Engineer: The target is a thioredoxin domain-containing protein from Rhizopus, possibly just one domain of it: MGRLYFEIMGVLDNDQLQRFVKDERKLALYFTAPGCGLSAAIRSTIYRLSQEYKDIHFLEVDIEYFSDVLDEYGVRTTPTVVFFQDGERLNAIVGPNPYRIYAENIDTIFI

The starting nanobody, numbered sequentially like the target, is: QVQLVESGGGLVQAGGSLRLSCAASGSIFNINLMGWYRQAPGKERELVAAILDDGDTYYADSVKGRFTISRDNAKNTVYLQMNSLKPEDTAVYYCNFVASGPGLPGGEFYEYWGKGTPVTVSS

A model of the two together, with the target as the first chain:
């Protein structure tokens, strides 16, 4: 379940997050924080990606609600996008980036 | 060492306009985002507008339709055109550049900040 302005589903609790990571064939976690301007600046870009790559499930993860997320996923800053395939962590893209950088990464990292 | 230098701030009457500029004094590799933040006394700093290297823009709701951000990549310069200014726009405005480190995207990013330029909008 998620809260979406641009139709990116938000994760509600850690058990749900771990289930998505384990169960989804292709997953992108979009890590954000309240008041992070850089996260706000690229939200529409992440939404566009979710519409172009419909075989990838995009989820927004608010690090304020998930106290362990920095250690568990190696996320040090927001915005950060981390990709998973069948439970395996692939790449992370740190910081605000234009659409083409995310798209190029997606096109090369999934099998 | 890179420095960001803002200009164009000052005192203006409500309803007036100002144009802020900010340029880097050195070389910065891969500037992904140029932005303007503002901070009024006693408030937290907020992102006002940002522009990505592909031209996509972001605006805070409080400034949409009144402010326009643009960038000149050849000059590593960002601009903020501020129209229809209101007293609540009074703040120190800070330029922010966000750049990738050398090499591949997805590594670390670096932020560069200006010293700020004050804008006062009087009624």

Analyst: All structures and binding outcomes here are computed predictions, with no measurements behind them.

Engineer: Do D56V and E108Y together leave the binder's affinity intact?

Analyst: No, predicted affinity drops sharply. In CDR2, D56 forms a salt bridge with target R48, which valine cannot do, while E108 in CDR3 has no stable contact. The variant cannot be placed reliably on the target, and neither edit can be blamed individually. The starting design remains the baseline.

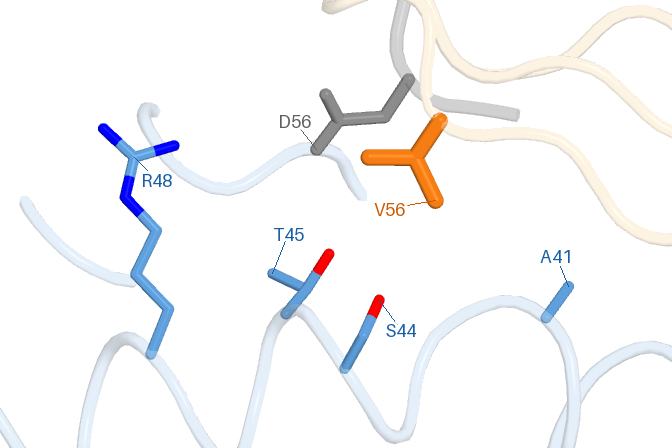
Binder edit D56V near target A41, S44, T45 and R48, with the old side chain gray, the new one orange and target residues blue. In every panel, a dashed line is a polar contact in that particular model; some don't hold up in repeat predictions, and the text doesn't count them.

Engineer: What happens to affinity when L52Y and D53N go into CDR2?

Analyst: Predicted affinity falls. L52 rests against target I42, whereas tyrosine hydrogen-bonds to T45 and lies against N97 and P98. D53 contacts target P98 and pairs with R100, but neutral asparagine only grazes P98. The binder shifts, its D54 takes over the salt bridge, and its N32 loses a hydrogen bond to target N97. The new contacts apparently don't compensate, so both edits are dropped.

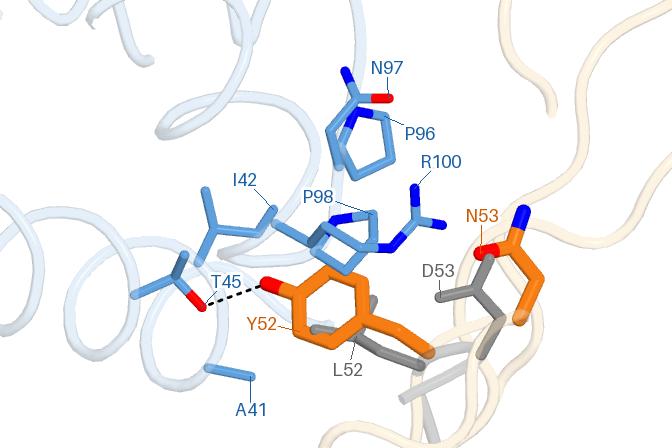
L52Y and D53N with target A41, I42, T45, P96, N97, P98 and R100.

Engineer: Is binding impaired by P102V with E108Y?

Analyst: Not at all, it's predicted to improve. Neither proline nor valine at CDR3 position 102 holds a contact, and Y108 only brushes target V94, where glutamate had no lasting partner. That explains little, and the credit can't be divided. Both edits enter the baseline.

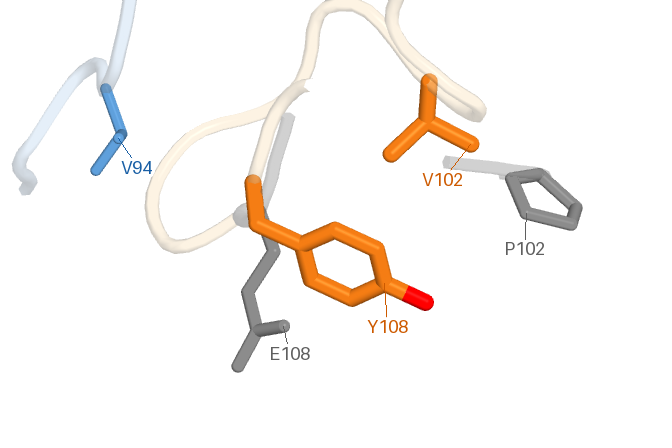
E108Y and P102V with target V94.

Engineer: Would Y58R be worth keeping for binding?

Analyst: No, predicted binding declines steeply. Y58 in CDR2 lies against A40 and A41 on a target helix, and with arginine no dependable pose emerges. Those small nonpolar side chains probably suit a flat ring better than a flexible, charged group.

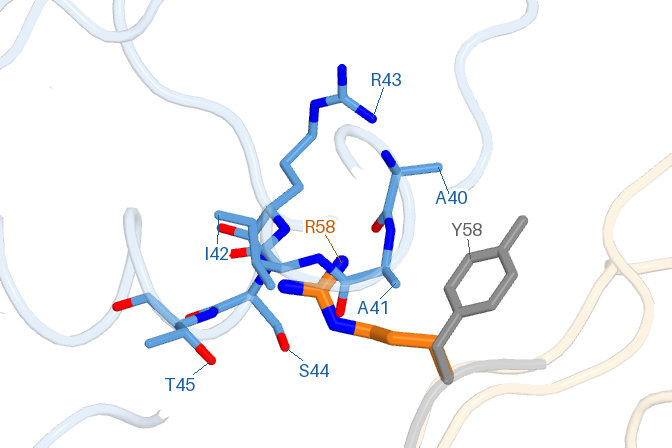
Y58R laid onto the earlier design's pose, with target A40, A41, I42, R43, S44 and T45.

Engineer: Is binding lost with N30S and Y58D?

Analyst: Yes, the prediction is far worse, with no trustworthy placement. N30 in CDR1 has no regular partner, while aspartate at 58 replaces the ring on target A40 and A41 with a short, charged side chain. Given Y58R, losing the tyrosine is the likelier cause, though N30S isn't tested alone.

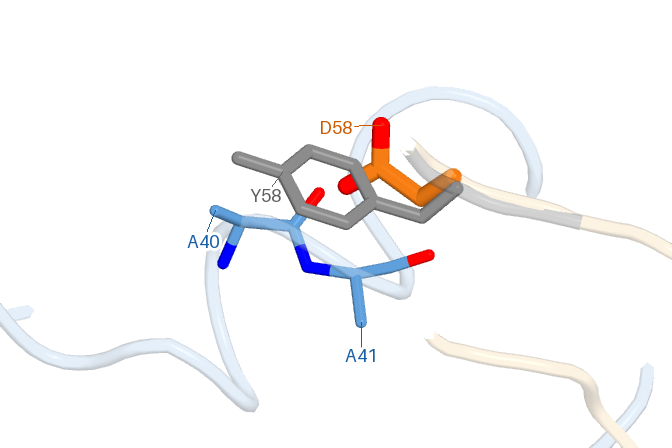
Y58D laid onto the earlier design's pose, with target A40 and A41.

Engineer: Is binding better after D56V and Y110D, or not?

Analyst: Better, by prediction. Position 56 trades its salt bridge with target R48 for a light touch on S44 and T45. Position 110 in CDR3 holds no contact before or after, so the contacts don't explain the gain. Both edits join the baseline, which now contains the pair that fared so badly in the first round. Their effect seems to depend on the surrounding sequence.

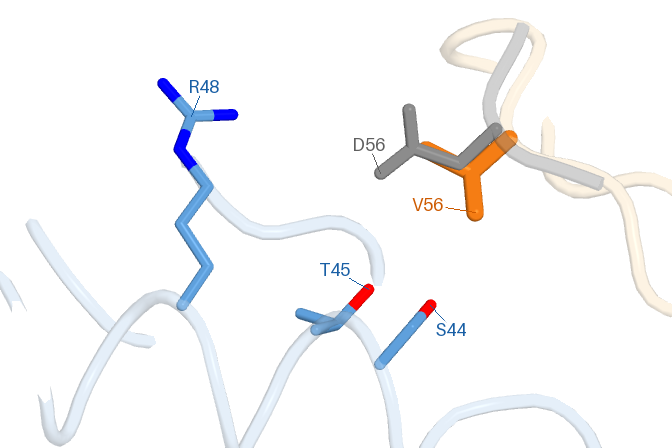
D56V with target S44, T45 and R48.

Engineer: Do L52I and Y58G leave affinity intact?

Analyst: No, predicted affinity plunges and the pose becomes uncertain. Isoleucine keeps position 52 hydrophobic but branches closer to the backbone, which could alter its fit against target I42. Glycine leaves no side chain to cover target A40 and A41. That loss may be enough, so this says little about L52I itself.

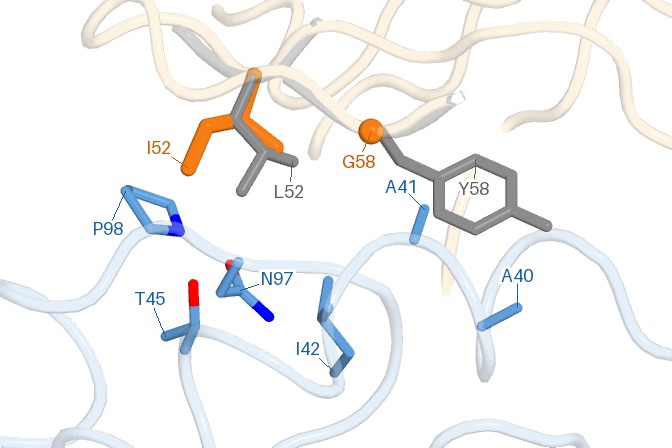
L52I and Y58G laid onto the earlier design's pose, with target A40, A41, I42, T45, N97 and P98.

Engineer: What happens to affinity with D54S alone?

Analyst: It's predicted to fall a long way. D54 in CDR2 sits against target P98, and the serine variant finds no convincing pose. One contact seems too little to explain that. Aspartate may also shape the CDR2 turn or supply useful negative charge near target R100.

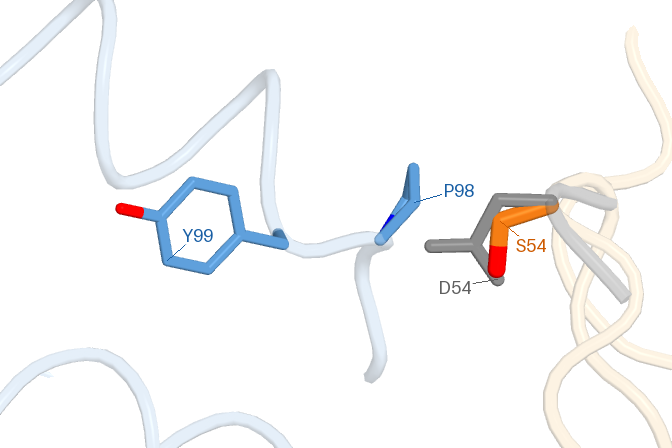
D54S laid onto the earlier design's pose, with target P98 and Y99.

Engineer: Is binding impaired by L52F with Y108E?

Analyst: Yes, severely in the prediction. Phenylalanine keeps leucine's contact with target I42 and adds A41, P96, N97 and P98, while position 108 skims target V94 either way. In CDR1, however, N32 loses its hydrogen bond to the target's P96 backbone, and L33 leaves target L38. The larger ring may gain its contacts at CDR1's expense, though Y108E could contribute to the decline.

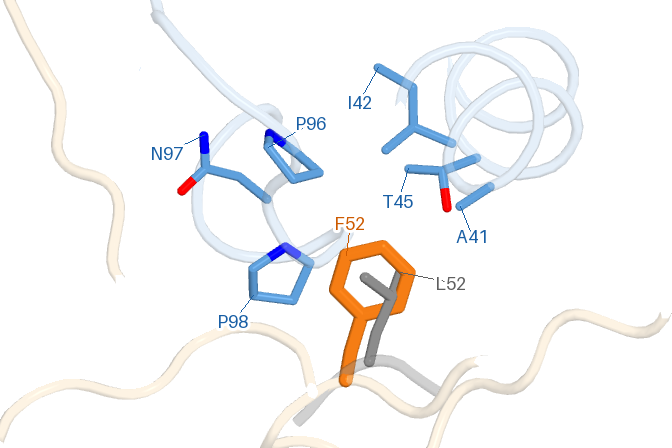
L52F with target A41, I42, T45, P96, N97 and P98.

Engineer: Would Y58G and F109V be worth adopting?

Analyst: No, predicted binding deteriorates badly, with no reliable pose. Besides stripping the ring from target A40 and A41, this shrinks F109, the CDR3 residue spanning target L38, T77, V94, G95 and P96. Valine probably can't cover that largely nonpolar patch, but either edit might account for the result.

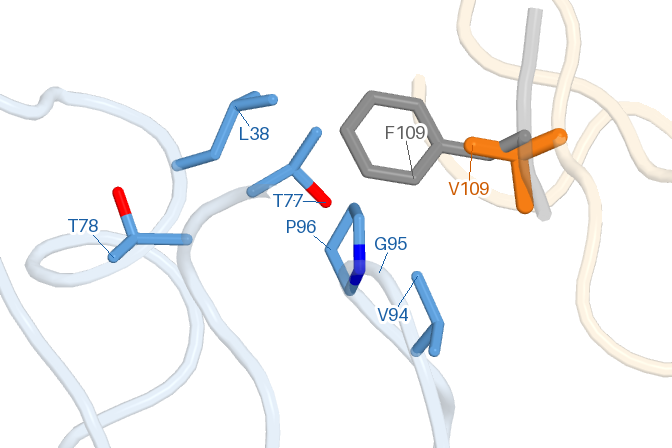
F109V laid onto the earlier design's pose, with target L38, T77, T78, V94, G95 and P96.

Engineer: Is binding lost with V56S?

Analyst: Yes, predicted binding declines greatly. Valine's light contact with target S44 and T45 disappears with serine. The target's P96 backbone also changes hydrogen-bond partner, from binder N32 to binder S100. Since aspartate and valine both serve in earlier baselines, polarity alone is an unlikely explanation. Serine may simply offer neither a salt bridge nor enough bulk.

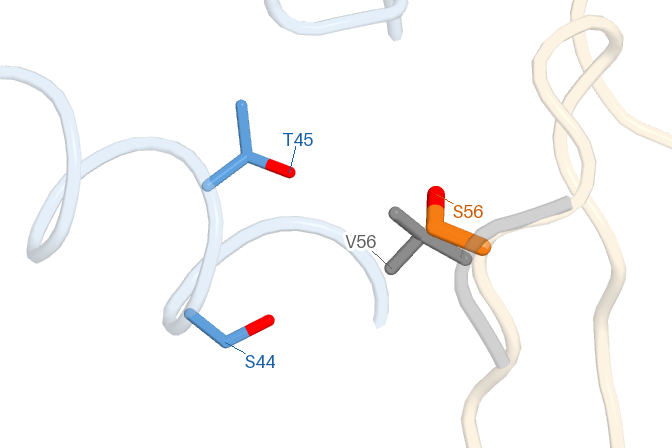
V56S with target S44 and T45.

Engineer: Is binding better after L52F and L104I, or not?

Analyst: It's predicted to be worse. Position 104 in CDR3 has no persistent contact with either side chain. F52 again spreads from target I42 onto A41 and P96 through P98, and again binder N32 loses the P96 backbone and binder L33 loses L38. Binder D54 also leaves target P98. The repeated pattern suggests that a ring at 52 crowds its neighbours.

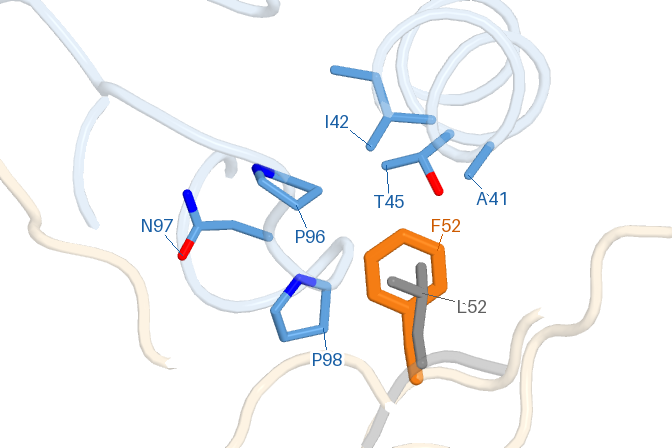
L52F with target A41, I42, T45, P96, N97 and P98.

Engineer: Does A50R leave affinity intact?

Analyst: No, computed affinity drops heavily. A50 in CDR2 just reaches target A41, and the arginine variant has no credible pose. There is probably too little room for a long, charged side chain against that helix.

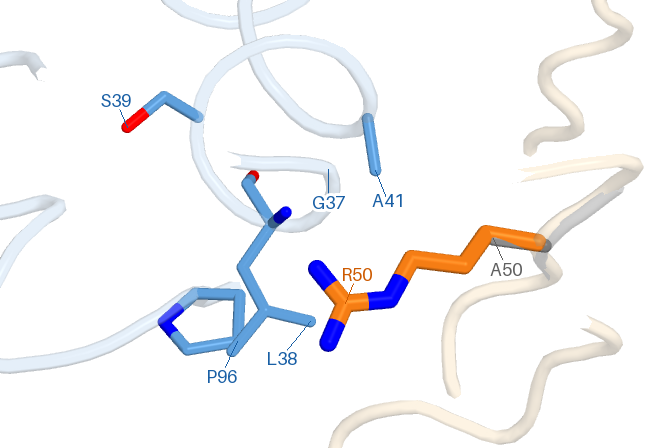
A50R laid onto the earlier design's pose, with target G37, L38, S39, A41 and P96.

Engineer: What happens to affinity with Y58L and G107S?

Analyst: Predicted affinity falls sharply, and the placement is unreliable. Leucine keeps position 58 nonpolar but lacks the flat face tyrosine offers target A40 and A41. G107 in CDR3 grazes target V94, and serine could restrict its backbone. Hydrophobicity alone may be insufficient at 58, though the second edit clouds that inference.

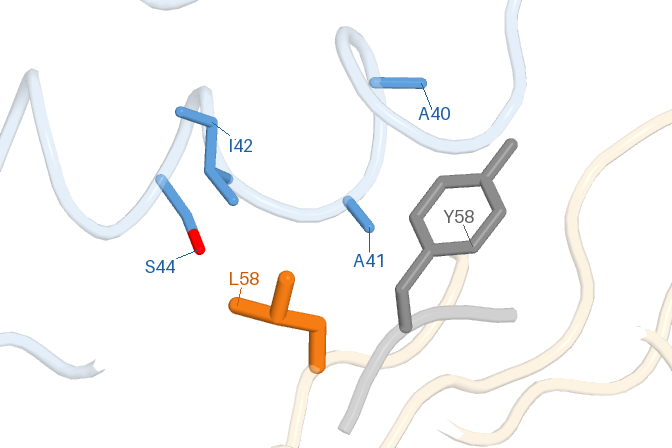
Y58L with target A40, A41, I42 and S44.

Engineer: Is binding impaired by V98T and F109T?

Analyst: Yes, it's predicted to be far weaker, with no settled pose. In CDR3, V98 contacts target L38 and P96, both of which F109 also covers. The threonines bring hydroxyls to that nonpolar surface and remove the ring. Hydrophobic cover probably matters here, but the two effects can't be separated.

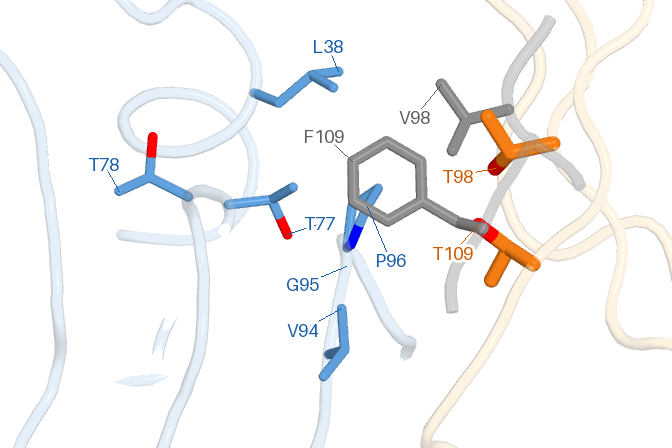
F109T and V98T with target L38, T77, T78, V94, G95 and P96.

Engineer: Would Y108G be worth keeping?

Analyst: Not especially, as predicted binding barely changes. Tyrosine and glycine both make only glancing contact with target V94, so the ring seems to add little in this design. The baseline keeps Y108.

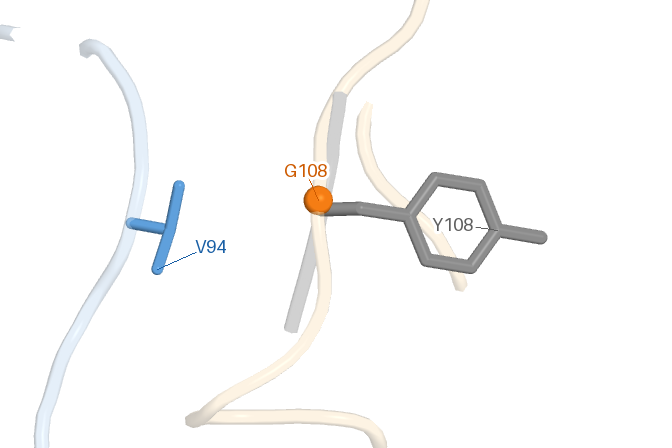
Y108G with target V94.

Engineer: Is binding lost with A50P?

Analyst: Yes, predicted binding suffers greatly. Proline presses more fully on target A41 than alanine does, but binder N32 loses its bond to the target's P96 backbone and binder V98 leaves target L38. Proline is rigid and lacks a backbone NH, so it may distort this part of the nanobody. Together with A50R, this suggests the position suits a small, undemanding residue.

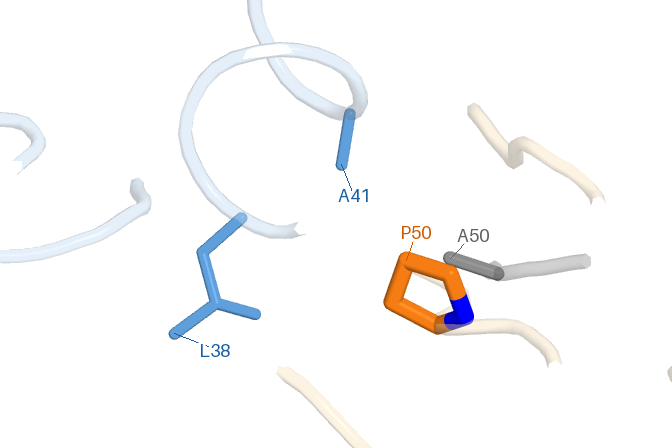
A50P with target L38 and A41.

Engineer: Is binding better after A99P, or not?

Analyst: Better, according to the prediction. Neither residue at CDR3 position 99 keeps a target contact. Yet binder Y108 now settles against target R76 and T77, while binder V98 gives up target L38. Proline may act indirectly, holding CDR3 in a shape that fits this target loop. The edit enters the baseline.

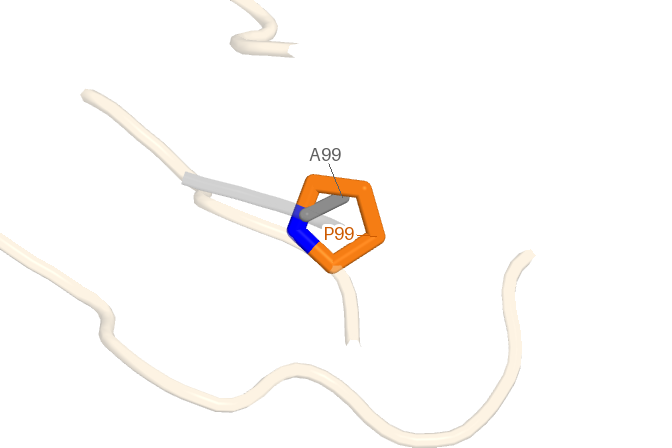
A99P, with no target residue close enough to be drawn.

Engineer: Which design comes out best overall?

Analyst: The one carrying D56V, A99P, P102V, E108Y and Y110D. It has a confidently modelled interface and is predicted to bind far better than the start: QVQLVESGGGLVQAGGSLRLSCAASGSIFNINLMGWYRQAPGKERELVAAILDDGVTYYADSVKGRFTISRDNAKNTVYLQMNSLKPEDTAVYYCNFVPSGVGLPGGYFDEYWGKGTPVTVSS

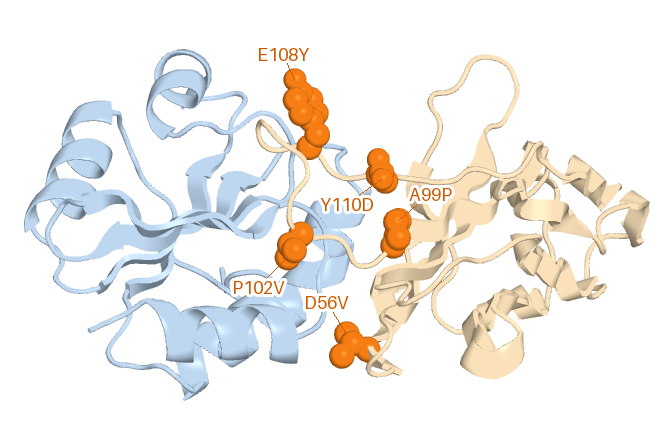
The whole final complex, with the target pale blue, the binder pale orange and side chains that differ from the start as orange spheres.

Engineer: So what does this target want from a binder?

Analyst: The predictions favor nonpolar cover of two neighbouring surfaces. On the target helix, binder L47 meets G37, L52 meets I42, and the Y58 ring lies over A40 and A41. Across target L38 and the V94 to P96 stretch, the binder's aromatic F109 provides broad cover, helped by L33 and V98.

They also favor a few well-placed polar groups. Binder N32 hydrogen-bonds to target N97 and the P96 backbone, and every variant seen to lose either bond fares worse. Aspartates 53 and 54 sit against target P98, with D53 pairing with R100. At the edge, proline at binder position 99 appears to help Y108 reach target R76 and T77, while binder G107 makes a backbone hydrogen bond to T77.

The predictions argue against replacing binder Y58, putting arginine or proline at 50, or using serine at 54 or 56. On the evidence of paired edits only, they also discourage rings at 52 and smaller side chains at 109. Extra contacts at one position are a poor trade when they displace the ones around it.